# A nanobody against a Nocardia puris cupin protein

The target is a cupin domain-containing protein from Nocardia puris, possibly a single domain of it, and the binder is a nanobody. Nothing here is measured in a lab: structures and outcomes alike come from computer prediction.

Target sequence: MAAPRRGSAHVCAWRLTVAPGREPDAPHVLDRDEIFMVVAGRLDVCGRVLEAGESAVIPAGEPIAVGNPGDEPAVAHVVIAAGFEATMADGSTMSPPWAR

Starting nanobody: EVQLQASGGGFVQPGGSLRLSCAASGYIDDLITIGWFRQAPGKEREFVSAILWMDSDYTYYADSVKGRFTISRDNSKNTVYLQMNSLRAEDTATYYCAPGSWLNFYDNVKSYKYWGQGTQVTVSS

The predicted pose of the binder on its target:
């Protein structure tokens, strides 16, 4: 998808597939706003269930956990500013390499 | 609830090759890193290699195996492989694969859960 290493200097975008029935992991926090645009199935983003065609913005600093309460795969496009960092529930930080 | 099963271990001479398989039962999604770890008798489980399911270009290796081991995945078979070349006596161990979170540290054993049975690799003359 899109990232600085793939020619998008300022924006990351990728396709996210989430297994049927996936329960959310421990929440993490991003230092950028993250946009979810659901293409198929049902996606639970921070307790809000999005259907195909729906979108949500999770503001920087707010906890994020993703799941799928449905019985089919959920597919979303995700967009976020490049160079973001994630803070895990234990306070450790990570900058995902695919997003740089 | 992905469950992973390691297989393909065996007895091999030094310098030989072996390919391990990590087969999933259930749907693997993009929120998973698949990690290989190994444990020799009397030692702690140590990181060997990992692959991001979302983008198989993101592969990770312990320094002790870099250049000798290659991790890969087969999208059509829900399976991750560990190709082990130039095997040495110190590679003798039980090898395990397990799912980890795509955003956690890929080489940290605590980031991985649902360990199945391992597969024994023995490298000896």
């Amino acid at each position: 998808m899109a990232a600085p290493r793939r020619g998008s200097a300022h924006v990351c975008a990728w396709r996210l597939t989430v297994a049927p029935g996936r329960e959310p992991d421990a929440p993490h926090v991003l230092d950028r706003d993250e946009i979810f645009m659901v293409v198929a199935g049902r996606l639970d983003v921070c307790g809000r269930v999005l259907e195909a065609g729906e979108s949500a913005v999770i503001p920087a600093g707010e906890p994020i956990a993703v799941g799928n309460p449905g019985d089919e795969p959920a597919v979303a496009h995700v967009v976020i500013a490049a160079g973001f960092e994630a803070t895990m529930a234990d306070g450790s930080t990570m900058s995902p390499p695919w997003a740089r | 609830e992905v469950q992973l099963q390691a297989s393909g271990g065996g007895f091999v001479q030094p310098g030989g090759s072996l390919r391990l398989s990590c087969a999933a039962s259930g749907y693997i999604d993009d929120l998973i890193t698949i990690g290989w770890f190994r444990q020799a008798p009397g030692k702690e489980r140590e990181f060997v290699s990992a692959i991001l399911w979302m983008d198989s270009d993101y592969t990770y290796y312990a320094d002790s195996v870099k250049g000798r081991f290659t991790i890969s995945r087969d999208n059509s078979k829900n399976t991750v492989y560990l190709q082990m070349n130039s095997l040495r006596a110190e590679d003798t161990a039980t090898y395990y694969c397990a799912p980890g979170s795509w955003l956690n540290f890929y080489d940290n054993v605590k980031s991985y859960k649902y360990w199945g049975q391992g597969t024994q690799v023995t490298v000896s003359s």

Numbering runs sequentially along each chain rather than following an antibody scheme. Target residues are labelled as such, and all others belong to the nanobody.

The starting design uses all three binding loops. CDR1 lies along the target's Leu16 to Arg22 stretch. CDR2 rests on target Trp14 and Trp98 and forms salt bridges with target Arg6. CDR3 reaches the same tryptophans, along with target His28, Met88 and Ser92. In each round, a script makes replacements in the incumbent, the best design so far, and the variant is compared with it.

## CDR1 and CDR2

Q: What does Leu31Thr + Met54Leu do in round 1?

A: It is predicted to be strongly deleterious, and the starting design stays. In CDR1, Leu31 packs against target Leu16, Val18 and Arg22, while CDR2's Met54 lies on target Trp14 and Trp98. Small, polar threonine and branched leucine may fit these greasy surfaces poorly, but the variant has no reliable pose to check.

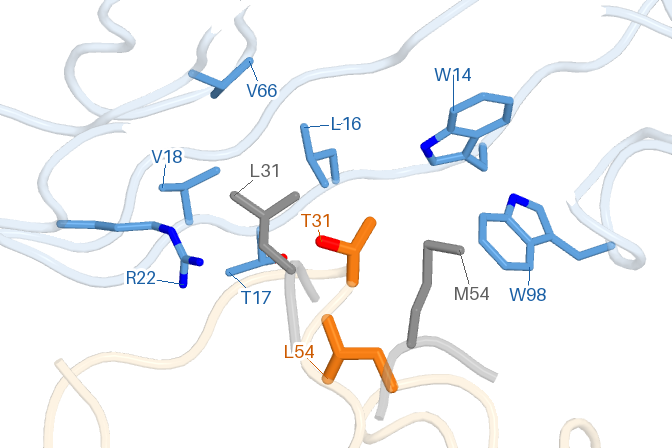
Leu31Thr + Met54Leu overlaid on the earlier pose near target Leu16, Val18, Trp14 and Trp98, with old side chains gray, new ones orange and target residues blue. Dashes in these pictures mark polar contacts in a single prediction; the text goes by what most predictions agree on, which may be fewer bonds.

Q: How does Asp29Lys + Tyr58Asp fare in round 2?

A: It underperforms badly in silico and cannot be placed with confidence. Asp29 hydrogen-bonds to the backbone of target Ala19 and forms a salt bridge with target Arg22, which lysine would be expected to repel. Aspartate at 58 also removes a ring that packs on target Arg5, Pro97 and Trp98.

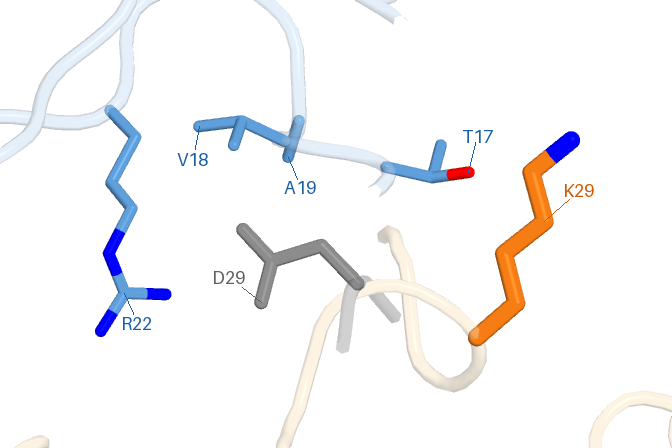
Asp29Lys overlaid on the earlier pose beside target Ala19 and Arg22.

Q: Round 3 brings Tyr58His + Leu103Ile. What follows?

A: The pair is predicted to be neutral and is not adopted. His58 keeps only target Trp98. In CDR3, Ile103 holds target His28 but trades target Met88 and Trp98 for Ala86 and Pro96. Leu31 and Tyr60 pick up packing elsewhere, so gains and losses may cancel.

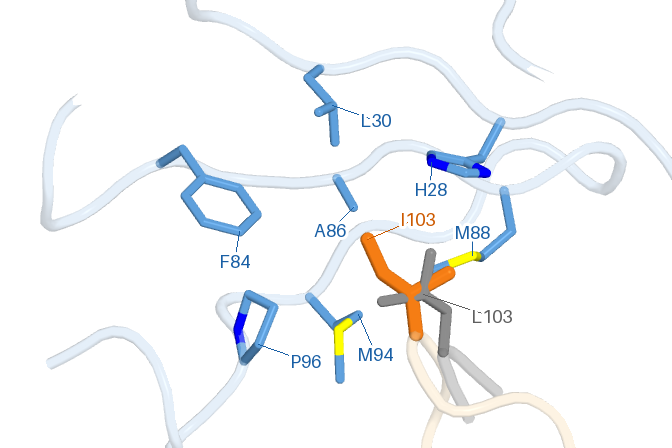
Leu103Ile among target His28, Ala86, Met88 and Pro96.

Q: What comes of Asp29Leu + Asp30Lys in round 4?

A: The predicted effect is severely deleterious, with no dependable pose. Asp30 packs on target Leu16 and hydrogen-bonds with target Thr17, partly backbone to backbone. Lysine could disturb that pairing, while leucine at 29 cannot form the salt bridge with target Arg22.

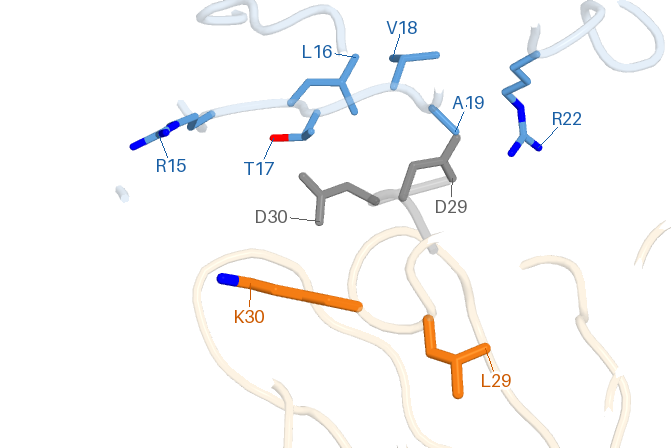
Asp29Leu + Asp30Lys overlaid on the earlier pose along target Leu16, Thr17, Ala19 and Arg22.

Q: And Tyr27Asp + Asp55Asn in round 5?

A: This variant also underperforms by a wide margin in silico, and its placement is uncertain. Tyr27 in CDR1 covers target Thr17, Ala19, Pro20 and Pro73, a mostly nonpolar patch that seems ill suited to aspartate. Asparagine at 55 drops the charge that pairs with target Arg6. Either change could be responsible.

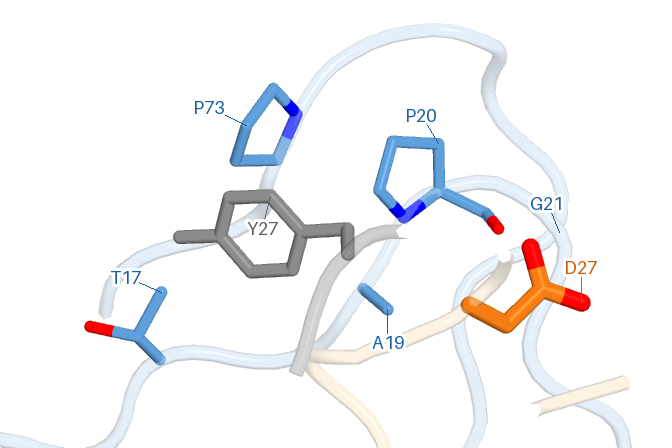
Tyr27Asp overlaid on the earlier pose near target Thr17, Ala19, Pro20 and Pro73.

Q: Where does Ile32Thr + Tyr58Val lead in round 6?

A: It outperforms the starting design in silico and becomes the incumbent. Position 32 only grazes target Arg22 either way, and Val58 keeps just target Trp98. However, Leu31 gains a backbone hydrogen bond to target Arg22 and packing on target Val66, and Asp55 gains a salt bridge with target Arg5. The smaller side chains may let their neighbours settle closer.

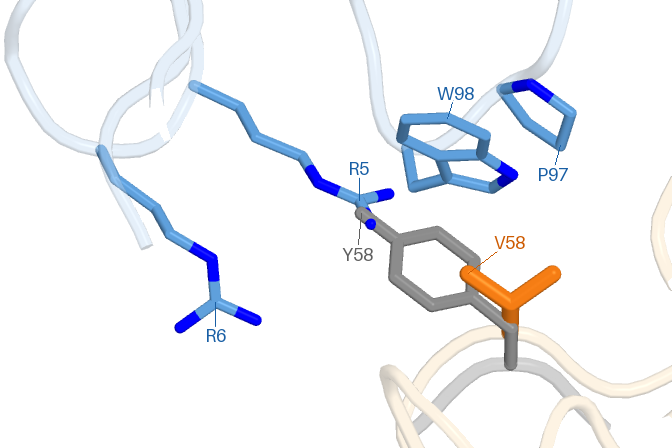
Tyr58Val near target Arg5, Pro97 and Trp98.

## CDR1 with the other loops

Q: What is the effect of Leu31Phe + Asn104Leu in round 7?

A: A large deleterious effect is predicted, and no convincing pose emerges. Leu31 now nestles among target Leu16, Val18, Arg22 and Val66, where a rigid ring may not fit. Asn104 in CDR3 only brushes target Met88, making position 31 the likelier cause, though this is not isolated.

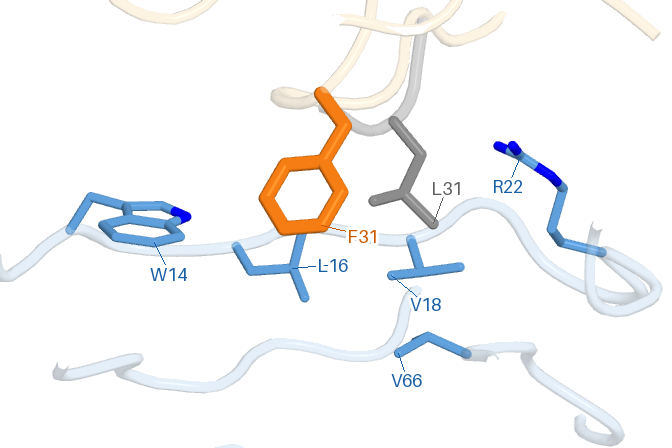
Leu31Phe among target Leu16, Val18, Arg22 and Val66.

Q: How does round 8's Tyr27Lys + Asp29Pro compare?

A: It heavily underperforms the incumbent in silico. The nanobody adopts a different pose, in which neither new residue keeps a lasting hold on the target. Tyr27's packing and Asp29's salt bridge are both gone, and proline may also distort the loop.

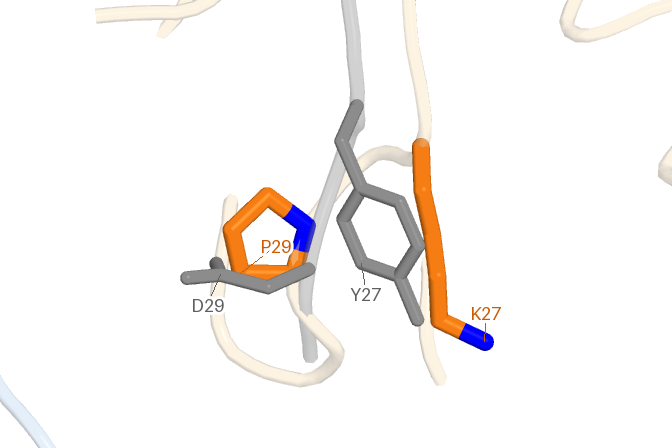
Tyr27Lys + Asp29Pro with the old binder laid onto the new pose, where no target residue is near enough to draw.

Q: What happens with Leu31Phe + Val58Met + Ser101Ala in round 9?

A: The trio is predicted to be highly deleterious and lacks a trustworthy pose. Methionine lengthens the side chain on target Trp98, and alanine removes CDR3's hydrogen bond from Ser101 to target Asp25. Phe31 is shared with round 7, which adds to the suspicion of crowding there.

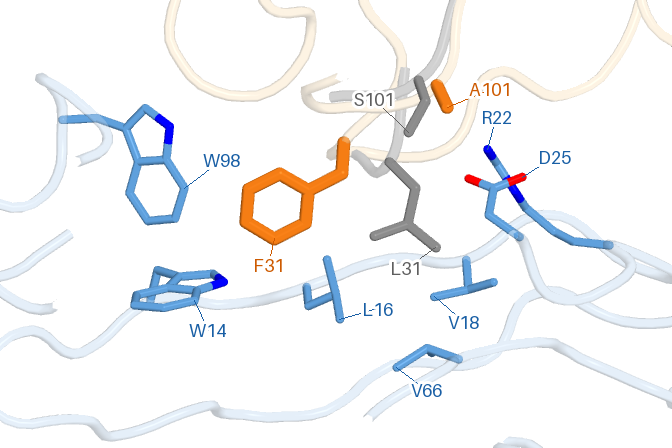
Leu31Phe + Ser101Ala overlaid on the earlier pose near target Val18, Arg22, Asp25 and Val66.

Q: What about Tyr27Thr + Asp29Trp + Ser101Val in round 10?

A: In silico it underperforms sharply, again without a settled pose. Threonine offers less surface than Tyr27, bulky tryptophan cannot replace Asp29's charge opposite target Arg22, and valine has no hydroxyl for target Asp25. Their separate effects are unknown.

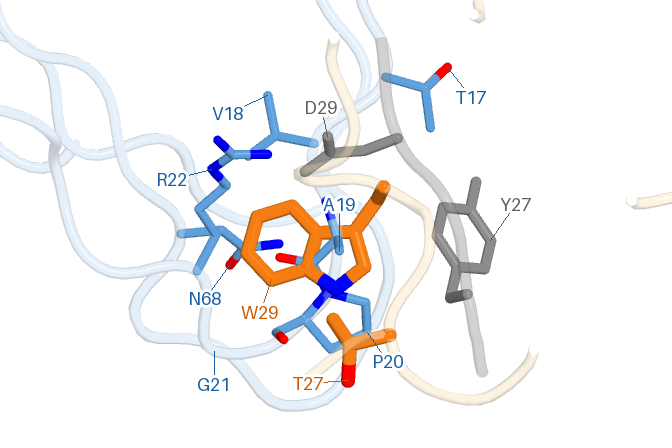
Tyr27Thr + Asp29Trp overlaid on the earlier pose near target Thr17, Ala19, Pro20 and Arg22.

## CDR3 and the surface around target Met88 and Trp98

Q: What does round 11 show for Ser101Ala + Asn104Ser?

A: The pair is predicted to be beneficial and is carried forward. Ala101 gives up the hydrogen bond to target Asp25, the light touch at 104 shifts from target Met88 to Met94, and Asp55 loses its salt bridge with target Arg5. These contacts do not explain the gain. They do suggest that Ser101's hydrogen bond is dispensable.

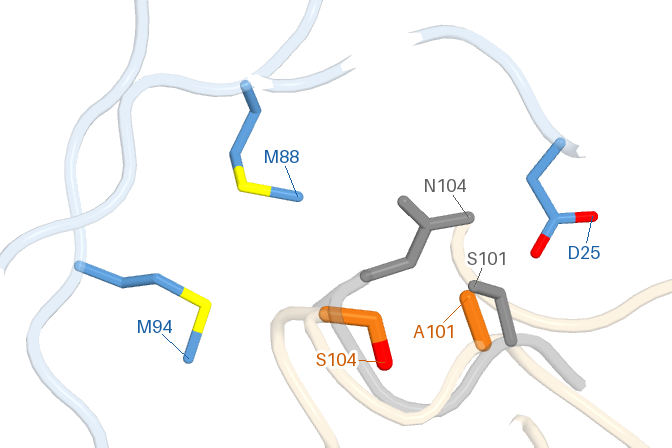
Ser101Ala + Asn104Ser near target Asp25, Met88 and Met94.

Q: How does Trp102Phe + Leu103Trp + Phe105Gly do in round 12?

A: It outperforms in silico, giving a new incumbent. Phe102 leaves target Trp14 for Met88 and Met94 while keeping Trp98. Leu103 had met target His28, Met94 and Pro96; Trp103 spans target His28, Ala86, Met88 and Trp98 and bonds backbone to backbone with target Ala89. Gly105 gives up packing on target Ser92 and Met94, and Asp55 loses target Arg6.

Aromatic rings pack well against methionines, and the smaller residues at 102 and 105 may make room for the tryptophan. The credit belongs to the set.

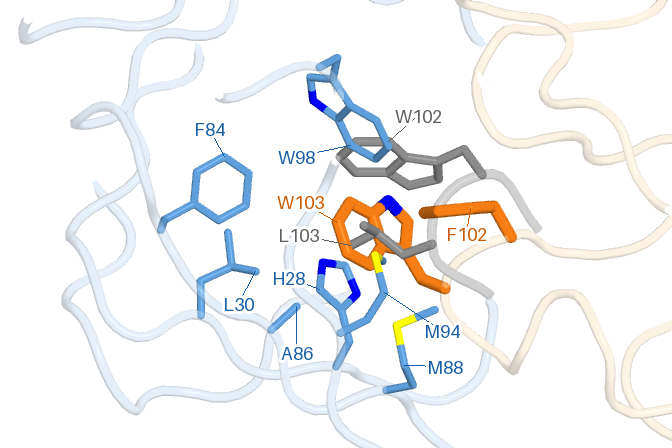
Trp102Phe + Leu103Trp amid target His28, Ala86, Met88, Met94 and Trp98.

Q: What does Leu52Phe + Asp107Ser bring in round 13?

A: A beneficial effect is predicted, and both replacements are kept. In CDR2, Phe52 packs on target Trp98 as leucine did, now ring against ring. Asp107 sat near the like charge of target Asp90, whereas Ser107 makes no regular contact. Better packing, relief of repulsion or both could account for the gain.

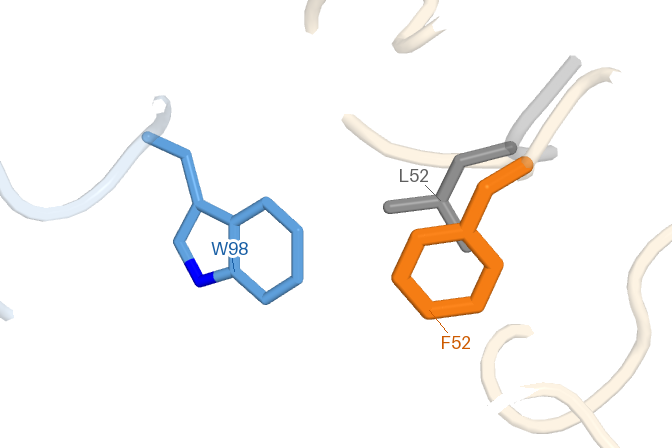
Leu52Phe beside target Trp98.

Q: What results from Tyr27Arg + Gly105Gln + Tyr106Arg in round 14?

A: The variant underperforms markedly in silico. Arg27 loses tyrosine's packing on target Thr17 and Ala19 and only skims target Pro73. Gln105 merely brushes target Asp90, and Arg106 loses Tyr106's faint touch on target Met88 and Met94. Trp103's backbone bond to target Ala89 also disappears, suggesting that both loops loosen.

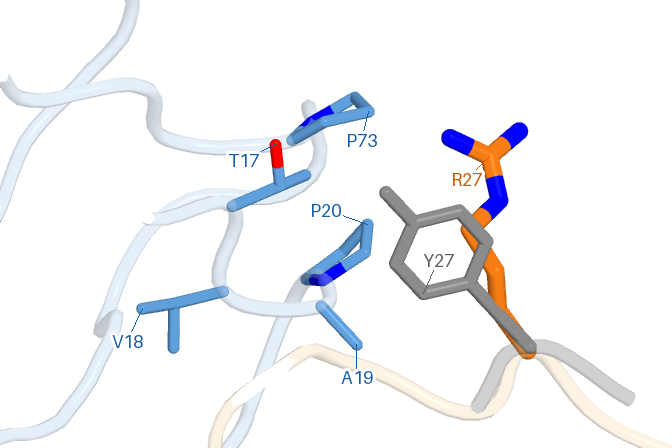
Tyr27Arg near target Thr17, Ala19 and Pro73.

Q: And Ala101Tyr + Trp103Ala in round 15?

A: These are predicted to be strongly deleterious. Tyr101 adds target Arg22 to its contact with Asp25. Ala103 keeps target His28 and the backbone bond, but abandons target Leu30, Ala86, Met88, Met94 and Trp98. Emptying that hydrophobic site probably costs more than the tyrosine can add.

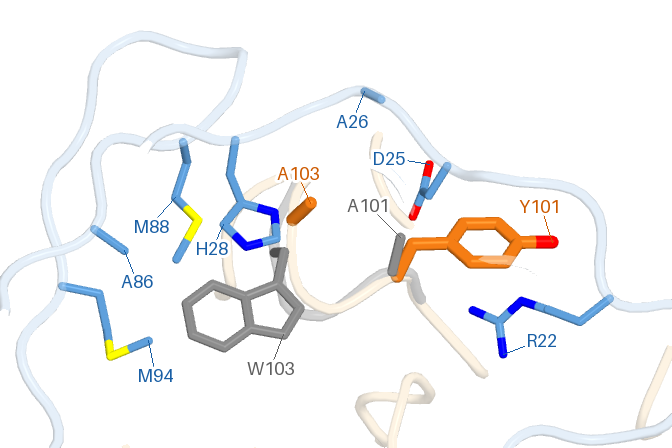
Ala101Tyr + Trp103Ala near target Arg22, Asp25, His28 and Met88.

## Contacts across the three loops

Q: How does Leu31Trp + Trp103Leu + Gly105Met fare in round 16?

A: It underperforms drastically in silico and yields no credible pose. Tryptophan may overfill Leu31's site by target Val18 and Val66. Leucine at 103, workable in earlier designs, offers less surface than tryptophan, and methionine adds bulk near target Met88 and Asp90.

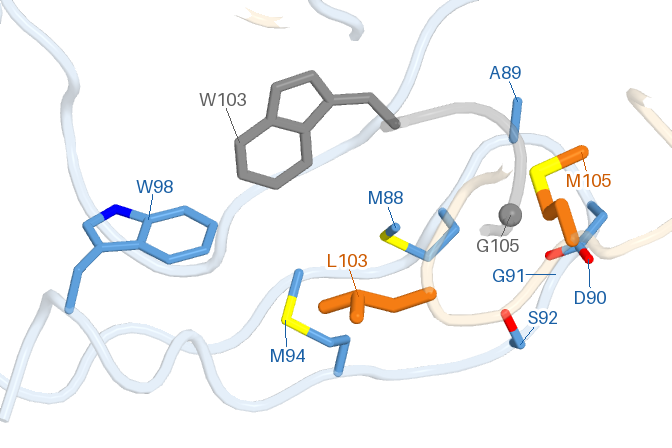
Trp103Leu + Gly105Met overlaid on the earlier pose near target Met88, Asp90, Met94 and Trp98.

Q: What does Asp29Glu + Ser56Ala do in round 17?

A: The prediction is strongly deleterious, with the pose left unresolved. Ser56 in CDR2 hardly meets target Arg6, so suspicion falls on position 29. Glutamate keeps the charge, but may be too long to engage both target Arg22 and the backbone of target Ala19.

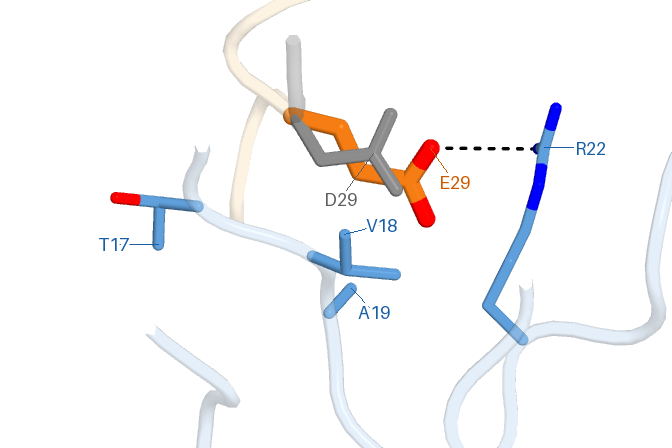
Asp29Glu beside target Val18, Ala19 and Arg22.

Q: Round 18 tries Phe52Asn + Ala101Ser. With what result?

A: It underperforms greatly in silico. Ser101 regains its hydrogen bond to target Asp25, but small, polar Asn52 scarcely reaches target Trp98. Ser104 and Asn108 also lose hydrogen bonds to target Asp90. Since earlier designs accommodate Ser101, the lost packing at 52 seems the likelier cause.

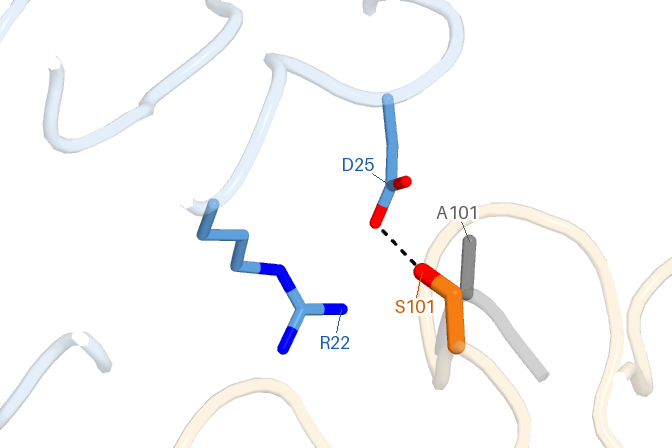
Ala101Ser near target Arg22 and Asp25.

Q: What comes of Tyr27Trp + Val58Ile + Trp103Tyr in round 19?

A: The combination is predicted to be deleterious, though less severely. Trp27 extends its packing to target Val18 and Pro20, but Ile58 loses valine's hold on target Pro97 and Trp98. Tyr103 keeps only target His28 and Ala86, without the backbone bond to target Ala89. These losses appear to outweigh the wider contact at 27.

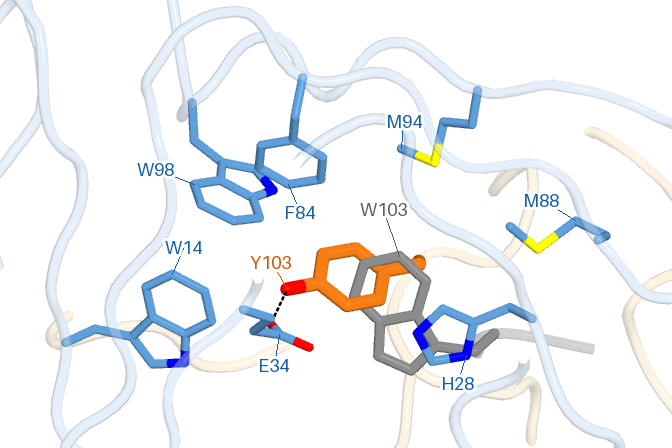
Trp103Tyr near target His28, Met88, Met94 and Trp98.

## The whole interface

The best design is the incumbent from round 13, carrying Ile32Thr + Leu52Phe + Tyr58Val + Ser101Ala + Trp102Phe + Leu103Trp + Asn104Ser + Phe105Gly + Asp107Ser. It far outperforms the start in silico, and its interface is predicted with confidence.

Final nanobody: EVQLQASGGGFVQPGGSLRLSCAASGYIDDLTTIGWFRQAPGKEREFVSAIFWMDSDVTYYADSVKGRFTISRDNSKNTVYLQMNSLRAEDTATYYCAPGAFWSGYSNVKSYKYWGQGTQVTVSS

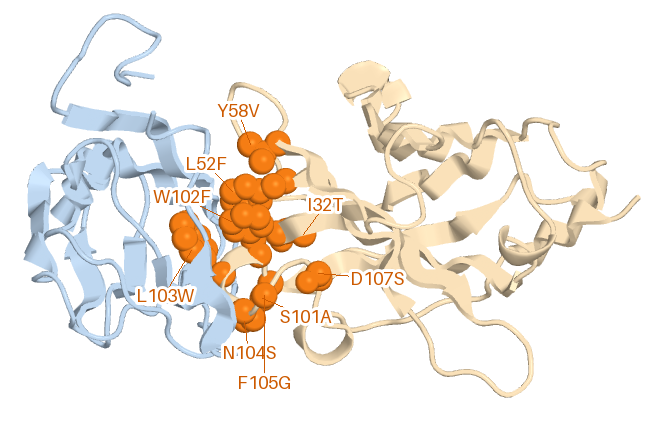
The whole final complex, with the target pale blue, the nanobody pale orange and side chains that differ from the start as orange spheres.

No replacement is tested alone, so the evidence for any one position is indirect. In CDR1, the predictions favor an aromatic Tyr27 over target Ala19 and Pro73, a short, acidic Asp29 facing target Arg22, Asp30 paired with target Thr17, and a medium-sized hydrophobic Leu31. Thr32 adds a hydrogen bond to target Arg22.

Around target Trp98, they favor nonpolar packing from Phe52, Met54, Val58 and Phe102, with a large Trp103 reaching between target His28, Met88 and Met94. Small residues at 101, 104 and 105 accompany this fit, and Ser104 and Asn108 hydrogen-bond to target Asp90.

The predictions argue against replacing Asp29, even with glutamate, and against charge at 27, rings at 31, a small polar residue at 52, shrinking Trp103, or an acid at 107 beside target Asp90.